# Mutating an antibody Fv against a bacterial anti-sigma factor antagonist

The starting design is an antibody Fv modelled against a bacterial anti-sigma factor antagonist. Every structure and every effect on binding described here comes from computation, not experiment.

Target sequence: MFQEFSVVDNEVQVTLTGSIYVEEATAIRAKLIEYIDQGFRRFVITMQNVDYIDSSGLGVLVAVQKRAVQNGGGVAIKGIQGIVKELFELTRLNKVFEIL

Starting design: VH: QVQLVQSGAEVKKPGSSVKVSCKASGGTKRLLEVSWVRQAPGQGLEWMGWIDTYSGRTNYAQKFQGRVIITADESSNTAYMELNSLKSEDTAVYYCAKLDIILDEEELELIFFLGGIWGQGTMVTVSS VL: DIVLTQTPLSLPVSLGDQASISCRSSQSLVDSDGNTQLHWYLQKPGQSPKLLIYKASNRYSGVPDRFSGSGSGTDFTLKISRVEAEDLGVYFCSQSLEYSRQTFGAGTKLELK

This is the structural model for those sequences.
Amino acid sequence: MFQEFSVVDNEVQVTLTGSIYVEEATAIRAKLIEYIDQGFRRFVITMQNVDYIDSSGLGVLVAVQKRAVQNGGGVAIKGIQGIVKELFELTRLNKVFEIL
Amino acid sequence: QVQLVQSGAEVKKPGSSVKVSCKASGGTKRLLEVSWVRQAPGQGLEWMGWIDTYSGRTNYAQKFQGRVIITADESSNTAYMELNSLKSEDTAVYYCAKLDIILDEEELELIFFLGGIWGQGTMVTVSS
Amino acid sequence: DIVLTQTPLSLPVSLGDQASISCRSSQSLVDSDGNTQLHWYLQKPGQSPKLLIYKASNRYSGVPDRFSGSGSGTDFTLKISRVEAEDLGVYFCSQSLEYSRQTFGAGTKLELK
């Protein structure tokens, strides 16, 4: 599992690779909360190379979306496919996030 | 809607093992995350453990660590719970329950709970 | 493990009564996102448990509005404004604060006097 974080024009850009289980979700949450606490509110999370995400990972994405919206911004999700796309549709998360 | 159908009642002797199955049918057949919960006669509900049916990752309640094995066969949409070294205190109805994920769009919240879909229960009786 | 303590363990009622069931947690059930991970179930005789209330106060689909949940932190209450015969059974509170570890209260039996 690889995670890359960068900031471009006050937008936090996240690239996630591999599978997201509770351990990965915890690390992702901790890092994104740091950005939220610094006042960032716009996030783009690239998931093209994410093979699987469990309920803890889905929960983290929604929690970050909620915090970003509270700060006046939001989270966009880029590149979901396969079972990850199916999970987004089954949970109706495709209605919560801007899907790029 | 999805239904969870469990294997039939079993009578076992102390020291033996039992394996209960839980199969999803109807609706969306993908199980995702399944928990096993038991209820002894006249007692409350007791969570035993959990499996992510896609990855095979598990967690067990400390009380059952070393005696319970939870597995899944994603291709058949079936989860299994095996309880070893049975004692009379293991006499109970054993339930599988699907983890429900509910999106509250207004509050932007995902809620995870053992929820709207439980199997019918499997009575396991351990007697000498 | 998080311990959930329900009171009373038995609640005799007449039909039409208001009923109130308490659940107390050994620790706060508010997660790091501000969500309260406390749920209520009804188990009728010979049936599997059915979800009534999730996240302390939200009625599950198809649950009549005579059921209401309240509370936060460690103290929670389920109320039934007018008990009907179909409401008889055992009520459980449950917590899901720890993703992979869930616990239940001992139950409160709602029964006719």
């Amino acid at each position: 599992m690889f995670q890359e974080f960068s900031v471009v024009d006050n937008e936090v850009q996240v690239t996630l690779t591999g599978s997201i289980y509770v351990e990965e979700a915890t690390a992702i949450r901790a890092k994104l909360i740091e950005y939220i606490d610094q006042g960032f509110r716009r996030f783009v999370i690239t998931m093209q190379n994410v093979d699987y995400i469990d309920s803890s990972g889905l929960g983290v994405l929604v929690a970050v979306q909620k915090r970003a919206v509270q700060n006046g911004g939001g989270v966009a999700i880029k590149g979901i496919q396969g079972i990850v796309k199916e999970l987004f549709e089954l949970t109706r998360l495709n209605k919560v996030f801007e899907i790029l | 809607q999805v239904q969870l159908v469990q294997s039939g009642a079993e009578v076992k002797k102390p020291g033996s093992s039992v394996k209960v199955s839980c199969k999803a049918s109807g609706g969306t057949k993908r199980l995702l995350e399944v928990s096993w919960v038991r209820q002894a006669p006249g007692q409350g509900l007791e969570w035993m453990g959990w499996i992510d049916t896609y990855s095979g990752r598990t967690n067990y309640a400390q009380k059952f660590q070393g005696r319970v094995i939870i597995t899944a066969d994603e291709s058949s949409n079936t989860a299994y719970m095996e309880l070893n070294s049975l004692k009379s205190e293991d006499t109970a109805v054993y339930y599988c329950a699907k983890l429900d994920i509910i999106l509250d769009e207004e509050e932007l919240e995902l809620i995870f709970f053992l929820g709207g879909i439980w199997g019918q229960g499997t009575m396991v009786t351990v007697s000498s | 493990d998080i311990v959930l303590t329900q009171t009373p363990l038995s609640l005799p009622v007449s039909l039409g009564d208001q009923a109130s069931i308490s659940c107390r947690s050994s620790q706060s059930l508010v997660d790091s996102d501000g969500n309260t991970q406390l749920h209520w179930y009804l188990q009728k005789p010979g049936q599997s448990p059915k979800l009534l209330i999730y996240k302390a106060s939200n009625r599950y689909s198809g649950v009549p509005d005579r059921f209401s949940g309240s509370g936060s932190g460690t103290d929670f209450t389920l109320k039934i404004s007018r008990v009907e015969a179909e409401d008889l059974g055992v009520y459980f509170c449950s917590q899901s604060l720890e993703y992979s570890r869930q616990t239940f209260g001992a139950g409160t039996k709602l029964e006719l006097k």

Residues are numbered sequentially along each chain, without an antibody numbering scheme.

The Fv sits on a largely helical surface. In CDR-H3, heavy-chain L103, L108 and L110 cover a hydrophobic patch that includes target L58, V62, V69, L93 and V96, while heavy-chain E105 and E109 form salt bridges with target R92 and K66. CDR-H2 lies against target Y21 and Y52, and CDR-H1 reaches target S55, I83, E86 and L87. The light chain meets target R29 through CDR-L1 and target S56 through CDR-L3. Each variant is made from, and compared with, the best design so far, called the working design.

## 1. Light-chain S100G

The modelled interface for light-chain S100G is likely far better than that of the starting design. Neither serine nor glycine at this CDR-L3 position holds a steady contact with the target. However, neighbouring light-chain Y99 gains packing against target V22 and D54, and heavy-chain E33 no longer sits close to the like charge of target D54. Glycine allows backbone shapes that serine disfavors, which may let the loop seat its tyrosine better. The mutation is carried forward.

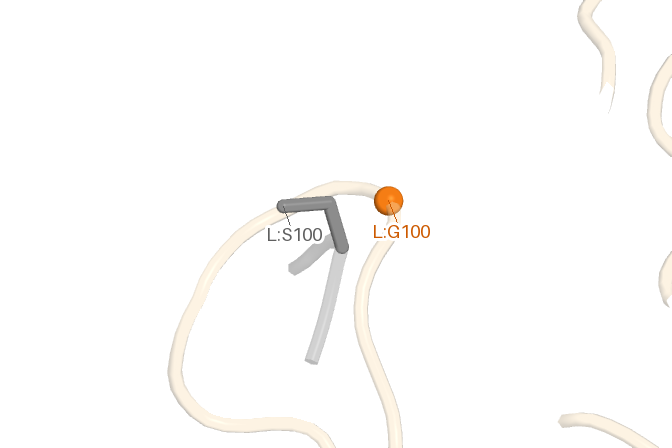
Light-chain S100G, with the old side chain gray and the new residue orange; target residues, blue in close-ups, are too distant to be drawn. These views use one predicted model apiece and draw its polar contacts as dashes; the text goes by what most predictions agree on, which may be fewer bonds.

## 2. Heavy-chain Y54S

Heavy-chain Y54S is flagged as probably much looser in predicted binding than the working design. In CDR-H2, the tyrosine rests against both target Y52 and I83, whereas serine reaches only Y52. A new hydrogen bond from light-chain Y99 to target D54 does not make up the difference. The large ring seems useful for spanning the two target side chains, and it stays.

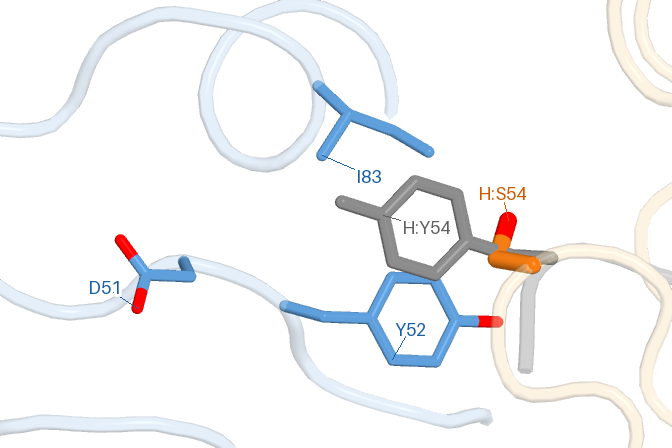
Heavy-chain Y54S beside target D51, Y52 and I83.

## 3. Heavy-chain F112S with light-chain D33W/Y99N

For heavy-chain F112S with light-chain D33W/Y99N, the computed call is weakened binding. Heavy-chain F112 lies against target S55 and G59, but serine only grazes S55. Light-chain D33W trades a salt bridge with target R29 for packing against R29, G59 and V60. Light-chain Y99 covers target V22, D54, S55 and S56 and hydrogen-bonds to S55, while asparagine just brushes V22 and S56.

Heavy-chain D52 also loses its hold on target Y52. Removing two rings and a charge pair could explain the decline, but no single mutation can be blamed. The variant is dropped.

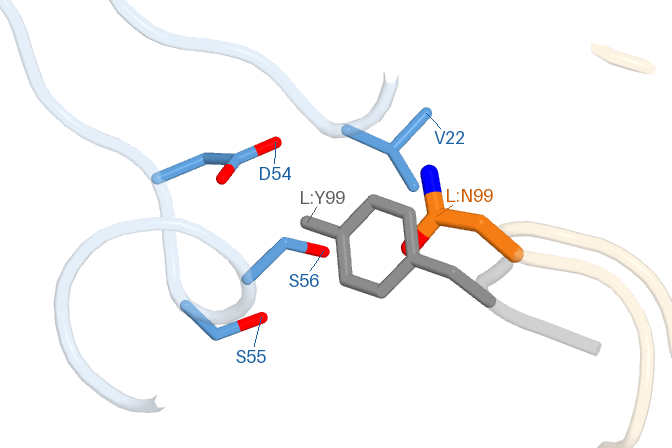
Light-chain Y99N with target V22, D54, S55 and S56.

## 4. Light-chain Q102Y

For binding to the target, light-chain Q102Y is predicted to be neutral. This CDR-L3 position makes no lasting contact with either side chain. Hydrogen bonds from light-chain S32 to target R29 and from light-chain Y99 to target S55 disappear, suggesting that neither is decisive. The working design is unchanged.

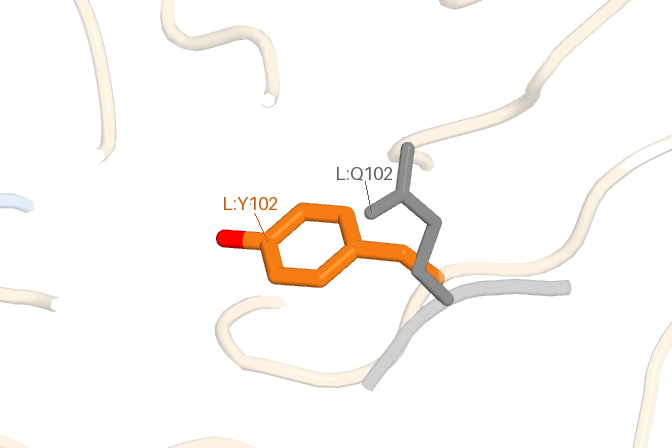
Light-chain Q102Y, with no target residue near enough to draw.

## 5. Heavy-chain R30I/D52G with light-chain Y99F

Heavy-chain R30I/D52G with light-chain Y99F is evaluated next, and the prediction is unfavorable. Heavy-chain R30 lies along target I83 and E86 and forms a salt bridge with E86; isoleucine touches target L87 instead. Heavy-chain D52G gives up packing and a hydrogen bond with target Y52, although it also removes a negative charge near target D54. Light-chain F99 keeps much of the tyrosine's packing but loses target D54 and the hydrogen bond to target S55. The lost polar contacts may together account for the result, and the variant is set aside.

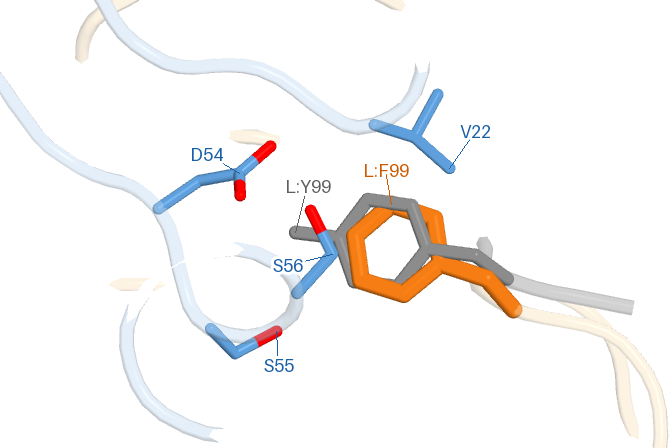
Light-chain Y99F among target V22, D54, S55 and S56.

## 6. Heavy-chain R57L/L108I/E109P

The computed interface for heavy-chain R57L/L108I/E109P is likely far worse than that of the working design. Beforehand, heavy-chain R57 rests on target Y21 and pairs with target E23, heavy-chain L108 contacts target K66 and V69, and heavy-chain E109 pairs with K66. The variant cannot be placed reliably on the target, so its contacts are unknown. It lacks the charges for both salt bridges, and proline may distort CDR-H3, but these effects cannot be separated. None of the mutations is kept.

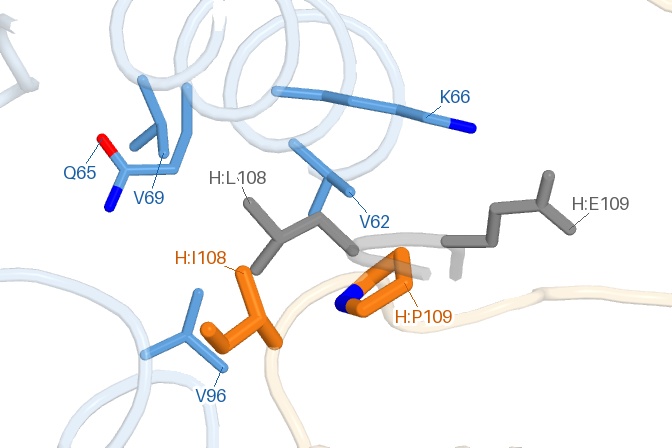
Heavy-chain L108I/E109P with target V62, Q65, K66, V69 and V96.

## 7. Heavy-chain F112L with light-chain S32M/Y60F

The prediction flags heavy-chain F112L with light-chain S32M/Y60F as probably tighter than the working design. Heavy-chain L112 stays against target S55 but leaves target G59, which heavy-chain L110 now contacts. Light-chain M32 retains the backbone hydrogen bond with target R29 and adds packing, plausibly because methionine suits the long hydrocarbon stem of arginine. Light-chain position 60, in CDR-L2, has no steady contact before or after.

Heavy-chain E105 also gains packing against target V96. A closer nonpolar fit may explain the gain, but the credit belongs to the set. All three mutations enter the working design.

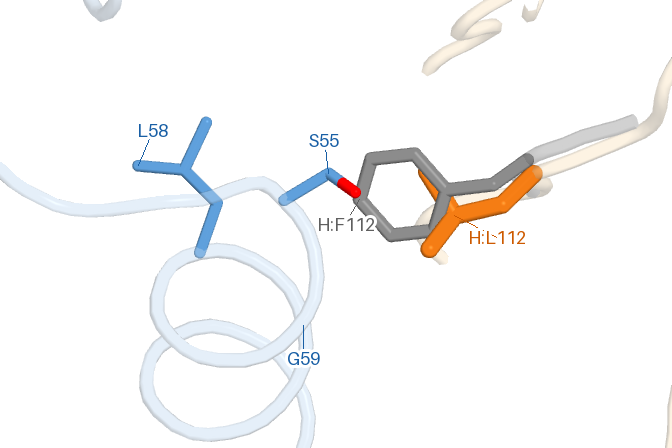
Heavy-chain F112L beside target S55, L58 and G59.

## 8. Light-chain Q37L

With light-chain Q37L, predicted binding is essentially unchanged. Neither glutamine nor leucine at this CDR-L1 position engages the target consistently. Heavy-chain T28 loses its contact with target L90 at no evident cost, so that contact is probably peripheral. Glutamine stays.

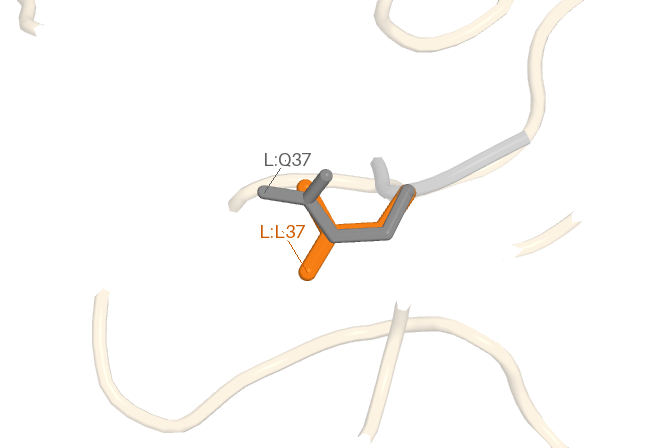
Light-chain Q37L, too far from the target for any of its residues to appear.

## 9. Light-chain M32L

Light-chain M32L is expected to be neutral for binding. Like methionine, leucine lies against target R29 and preserves the backbone hydrogen bond, so either nonpolar side chain appears to serve. The contact between heavy-chain T28 and target L90 again drops out. The working design keeps methionine.

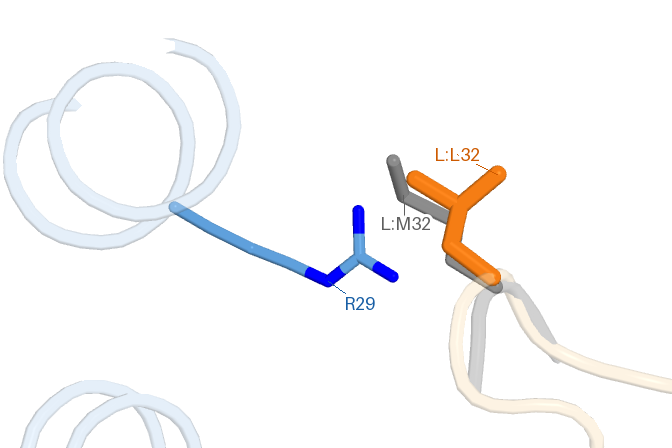
Light-chain M32L next to target R29.

## 10. Heavy-chain T53I/E105L with light-chain Q37L

Evaluating heavy-chain T53I/E105L with light-chain Q37L returns a neutral prediction. Heavy-chain position 53 and light-chain position 37 have no stable target contact in either form. Heavy-chain E105L exchanges the salt bridge with target R92 and packing against target V96 for packing against target K95.

Among the losses elsewhere is the hydrogen bond from heavy-chain E33 to the backbone of target S55. The new packing may compensate, or the R92 salt bridge may contribute little. The variant is not adopted.

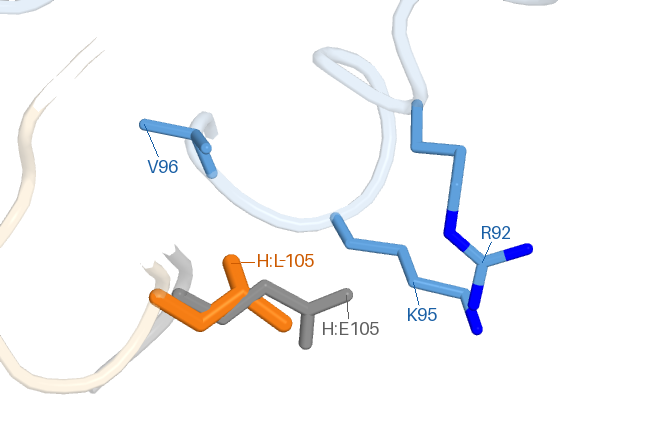
Heavy-chain E105L with target R92, K95 and V96.

## 11. Light-chain D33E

The modelled interface for light-chain D33E is likely on a par with that of the working design. Glutamate preserves the salt bridge with target R29, and its longer side chain also reaches target A63. The site seems to accept either acid, with little return on the added contact. Aspartate is retained.

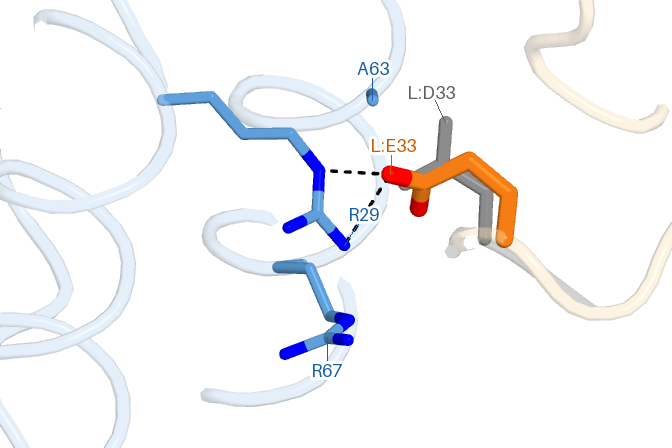
Light-chain D33E near target R29, A63 and R67.

## 12. Heavy-chain L112Q

Heavy-chain L112Q is flagged as probably indistinguishable from the working design in predicted binding. Glutamine lies against target S55 as leucine does, and adds hydrogen bonds to its backbone and side chain. Heavy-chain L108 picks up target Q65, while heavy-chain T28 leaves target L90. The new hydrogen bonds may only repay the cost of taking an amide out of water. Leucine stays.

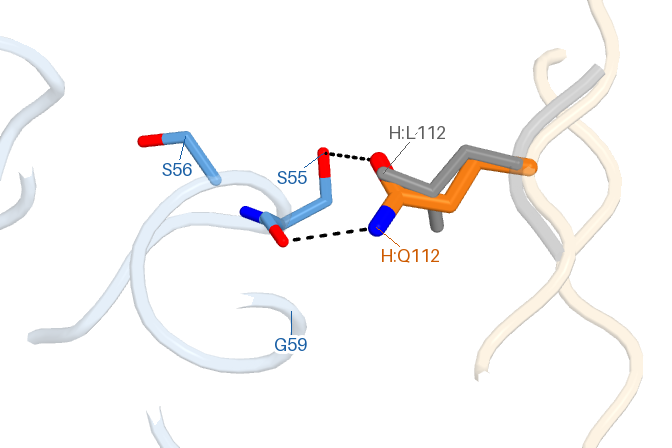
Heavy-chain L112Q beside target S55, S56 and G59.

## 13. Heavy-chain R30K/D52N with light-chain D33E

For heavy-chain R30K/D52N with light-chain D33E, the computed call is weaker binding. Heavy-chain K30 still touches target I83 but, despite its charge, loses the salt bridge and packing with target E86. Heavy-chain N52 keeps the hydrogen bond to target Y52 and removes the like charge near target D54, yet no longer packs against Y52. Light-chain E33 again contacts target R29 and A63.

Since light-chain D33E is neutral alone, the heavy-chain pair is the likelier cause, even though both mutations are conservative. The working design stands.

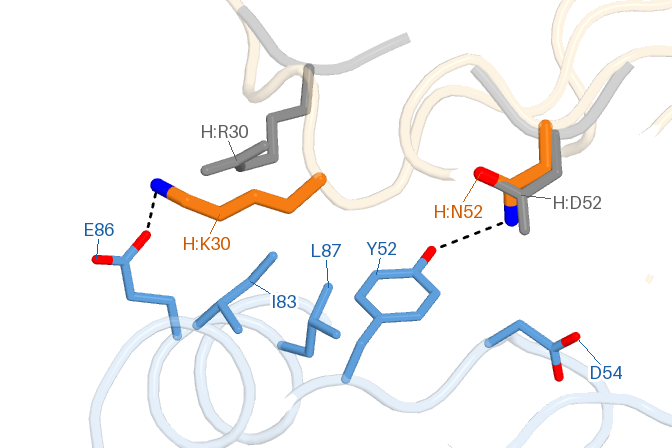
Heavy-chain R30K/D52N, with the old binder laid onto the new pose, near target Y52, D54, I83, E86 and L87.

## 14. Heavy-chain E33W/Y54F/L108M

For binding to the target, heavy-chain E33W/Y54F/L108M is predicted to be strongly detrimental. Heavy-chain E33 hydrogen-bonds to the backbone and side chain of target S55; tryptophan instead presses against target D54 and S55 and hydrogen-bonds to target Y52. Heavy-chain F54 keeps the tyrosine's contacts with target Y52 and I83. Heavy-chain M108 retains target K66 but exchanges V69 and V96 for Q65.

Heavy-chain L103 also loses target R92, and heavy-chain E105 loses target V96. Bulk at a polar site and poorer cover of the hydrophobic patch are both plausible causes, though neither is isolated. The variant is dropped.

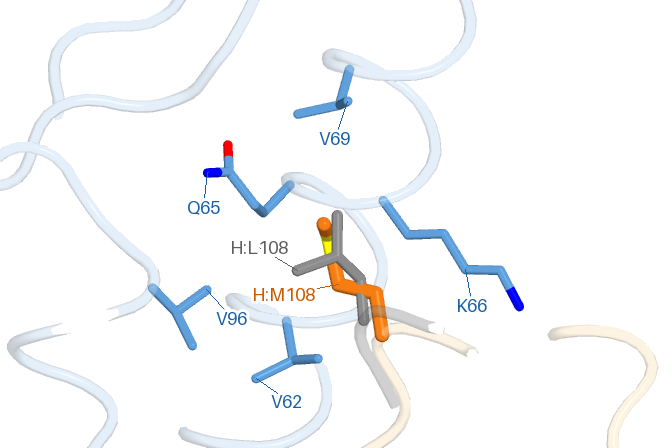
Heavy-chain L108M with target V62, Q65, K66, V69 and V96.

## 15. Heavy-chain R57G

Heavy-chain R57G is evaluated, and its predicted effect on binding is strongly unfavorable. Arginine supplies both packing against target Y21 and a salt bridge with target E23, and glycine supplies neither. Heavy-chain D52 also loses target Y52, and heavy-chain E33 again lies near the like charge of target D54. The arginine may therefore help seat CDR-H2 as a whole, and its loss could have contributed to the result for variant 6. It is retained.

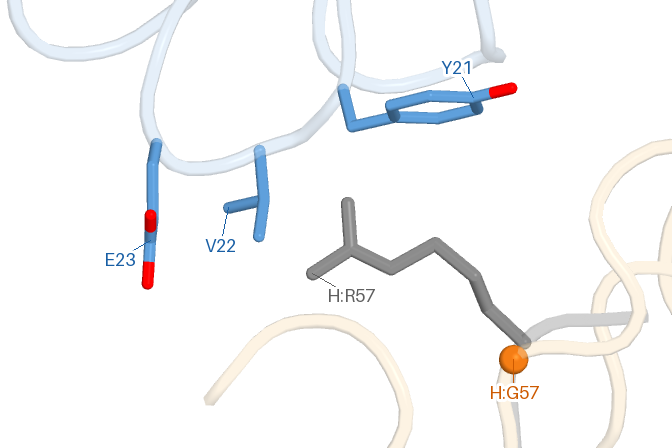
Heavy-chain R57G with target Y21, V22 and E23.

## The final design

The best design is variant 7, which carries heavy-chain F112L and light-chain S32M/Y60F/S100G. It is predicted to bind far better than the start, and its interface is modelled with confidence.

Final design: VH: QVQLVQSGAEVKKPGSSVKVSCKASGGTKRLLEVSWVRQAPGQGLEWMGWIDTYSGRTNYAQKFQGRVIITADESSNTAYMELNSLKSEDTAVYYCAKLDIILDEEELELILFLGGIWGQGTMVTVSS VL: DIVLTQTPLSLPVSLGDQASISCRSSQSLVDMDGNTQLHWYLQKPGQSPKLLIYKASNRFSGVPDRFSGSGSGTDFTLKISRVEAEDLGVYFCSQSLEYGRQTFGAGTKLELK

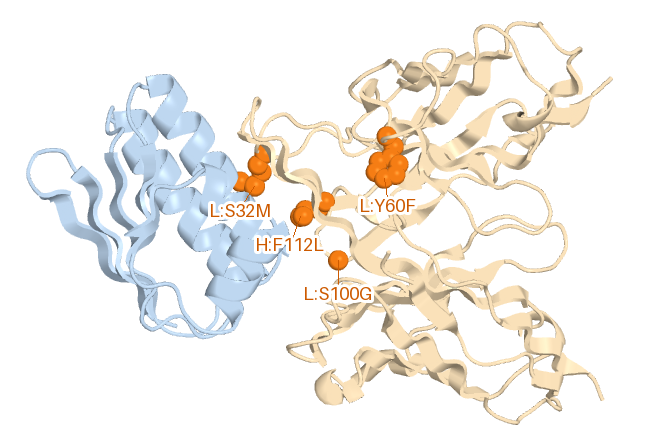
The whole final complex, with the target pale blue, the binder pale orange and the side chains that differ from the start as orange spheres.

## What this target wants from a binder

The predictions favor an interface carried mainly by the heavy chain. The clearest evidence is in CDR-H2, for an aromatic ring at heavy-chain 54 spanning target Y52 and I83, and an arginine at heavy-chain 57 meeting target Y21 and E23. In the light chain, glycine is strongly favored over serine at 100, apparently because it helps light-chain Y99 settle against the target.

Combined mutations give less direct support to heavy-chain R30 at target E86, heavy-chain E33 at target S55, and heavy-chain D52 at target Y52. The same holds for heavy-chain E109 at target K66 and heavy-chain L108 on the hydrophobic patch, which the untested heavy-chain L103 and L110 also cover.

There is more freedom near target R29, where methionine or leucine serves at light-chain 32 and either acid at light-chain 33. Heavy-chain 112 accepts leucine or glutamine against target S55. Extra contacts alone do not guarantee a predicted gain, and neither does a more hydrophobic side chain away from the interface. Above all, the predictions argue against cutting heavy-chain Y54 or R57 down to a small residue, and against combinations that remove several established contacts at once.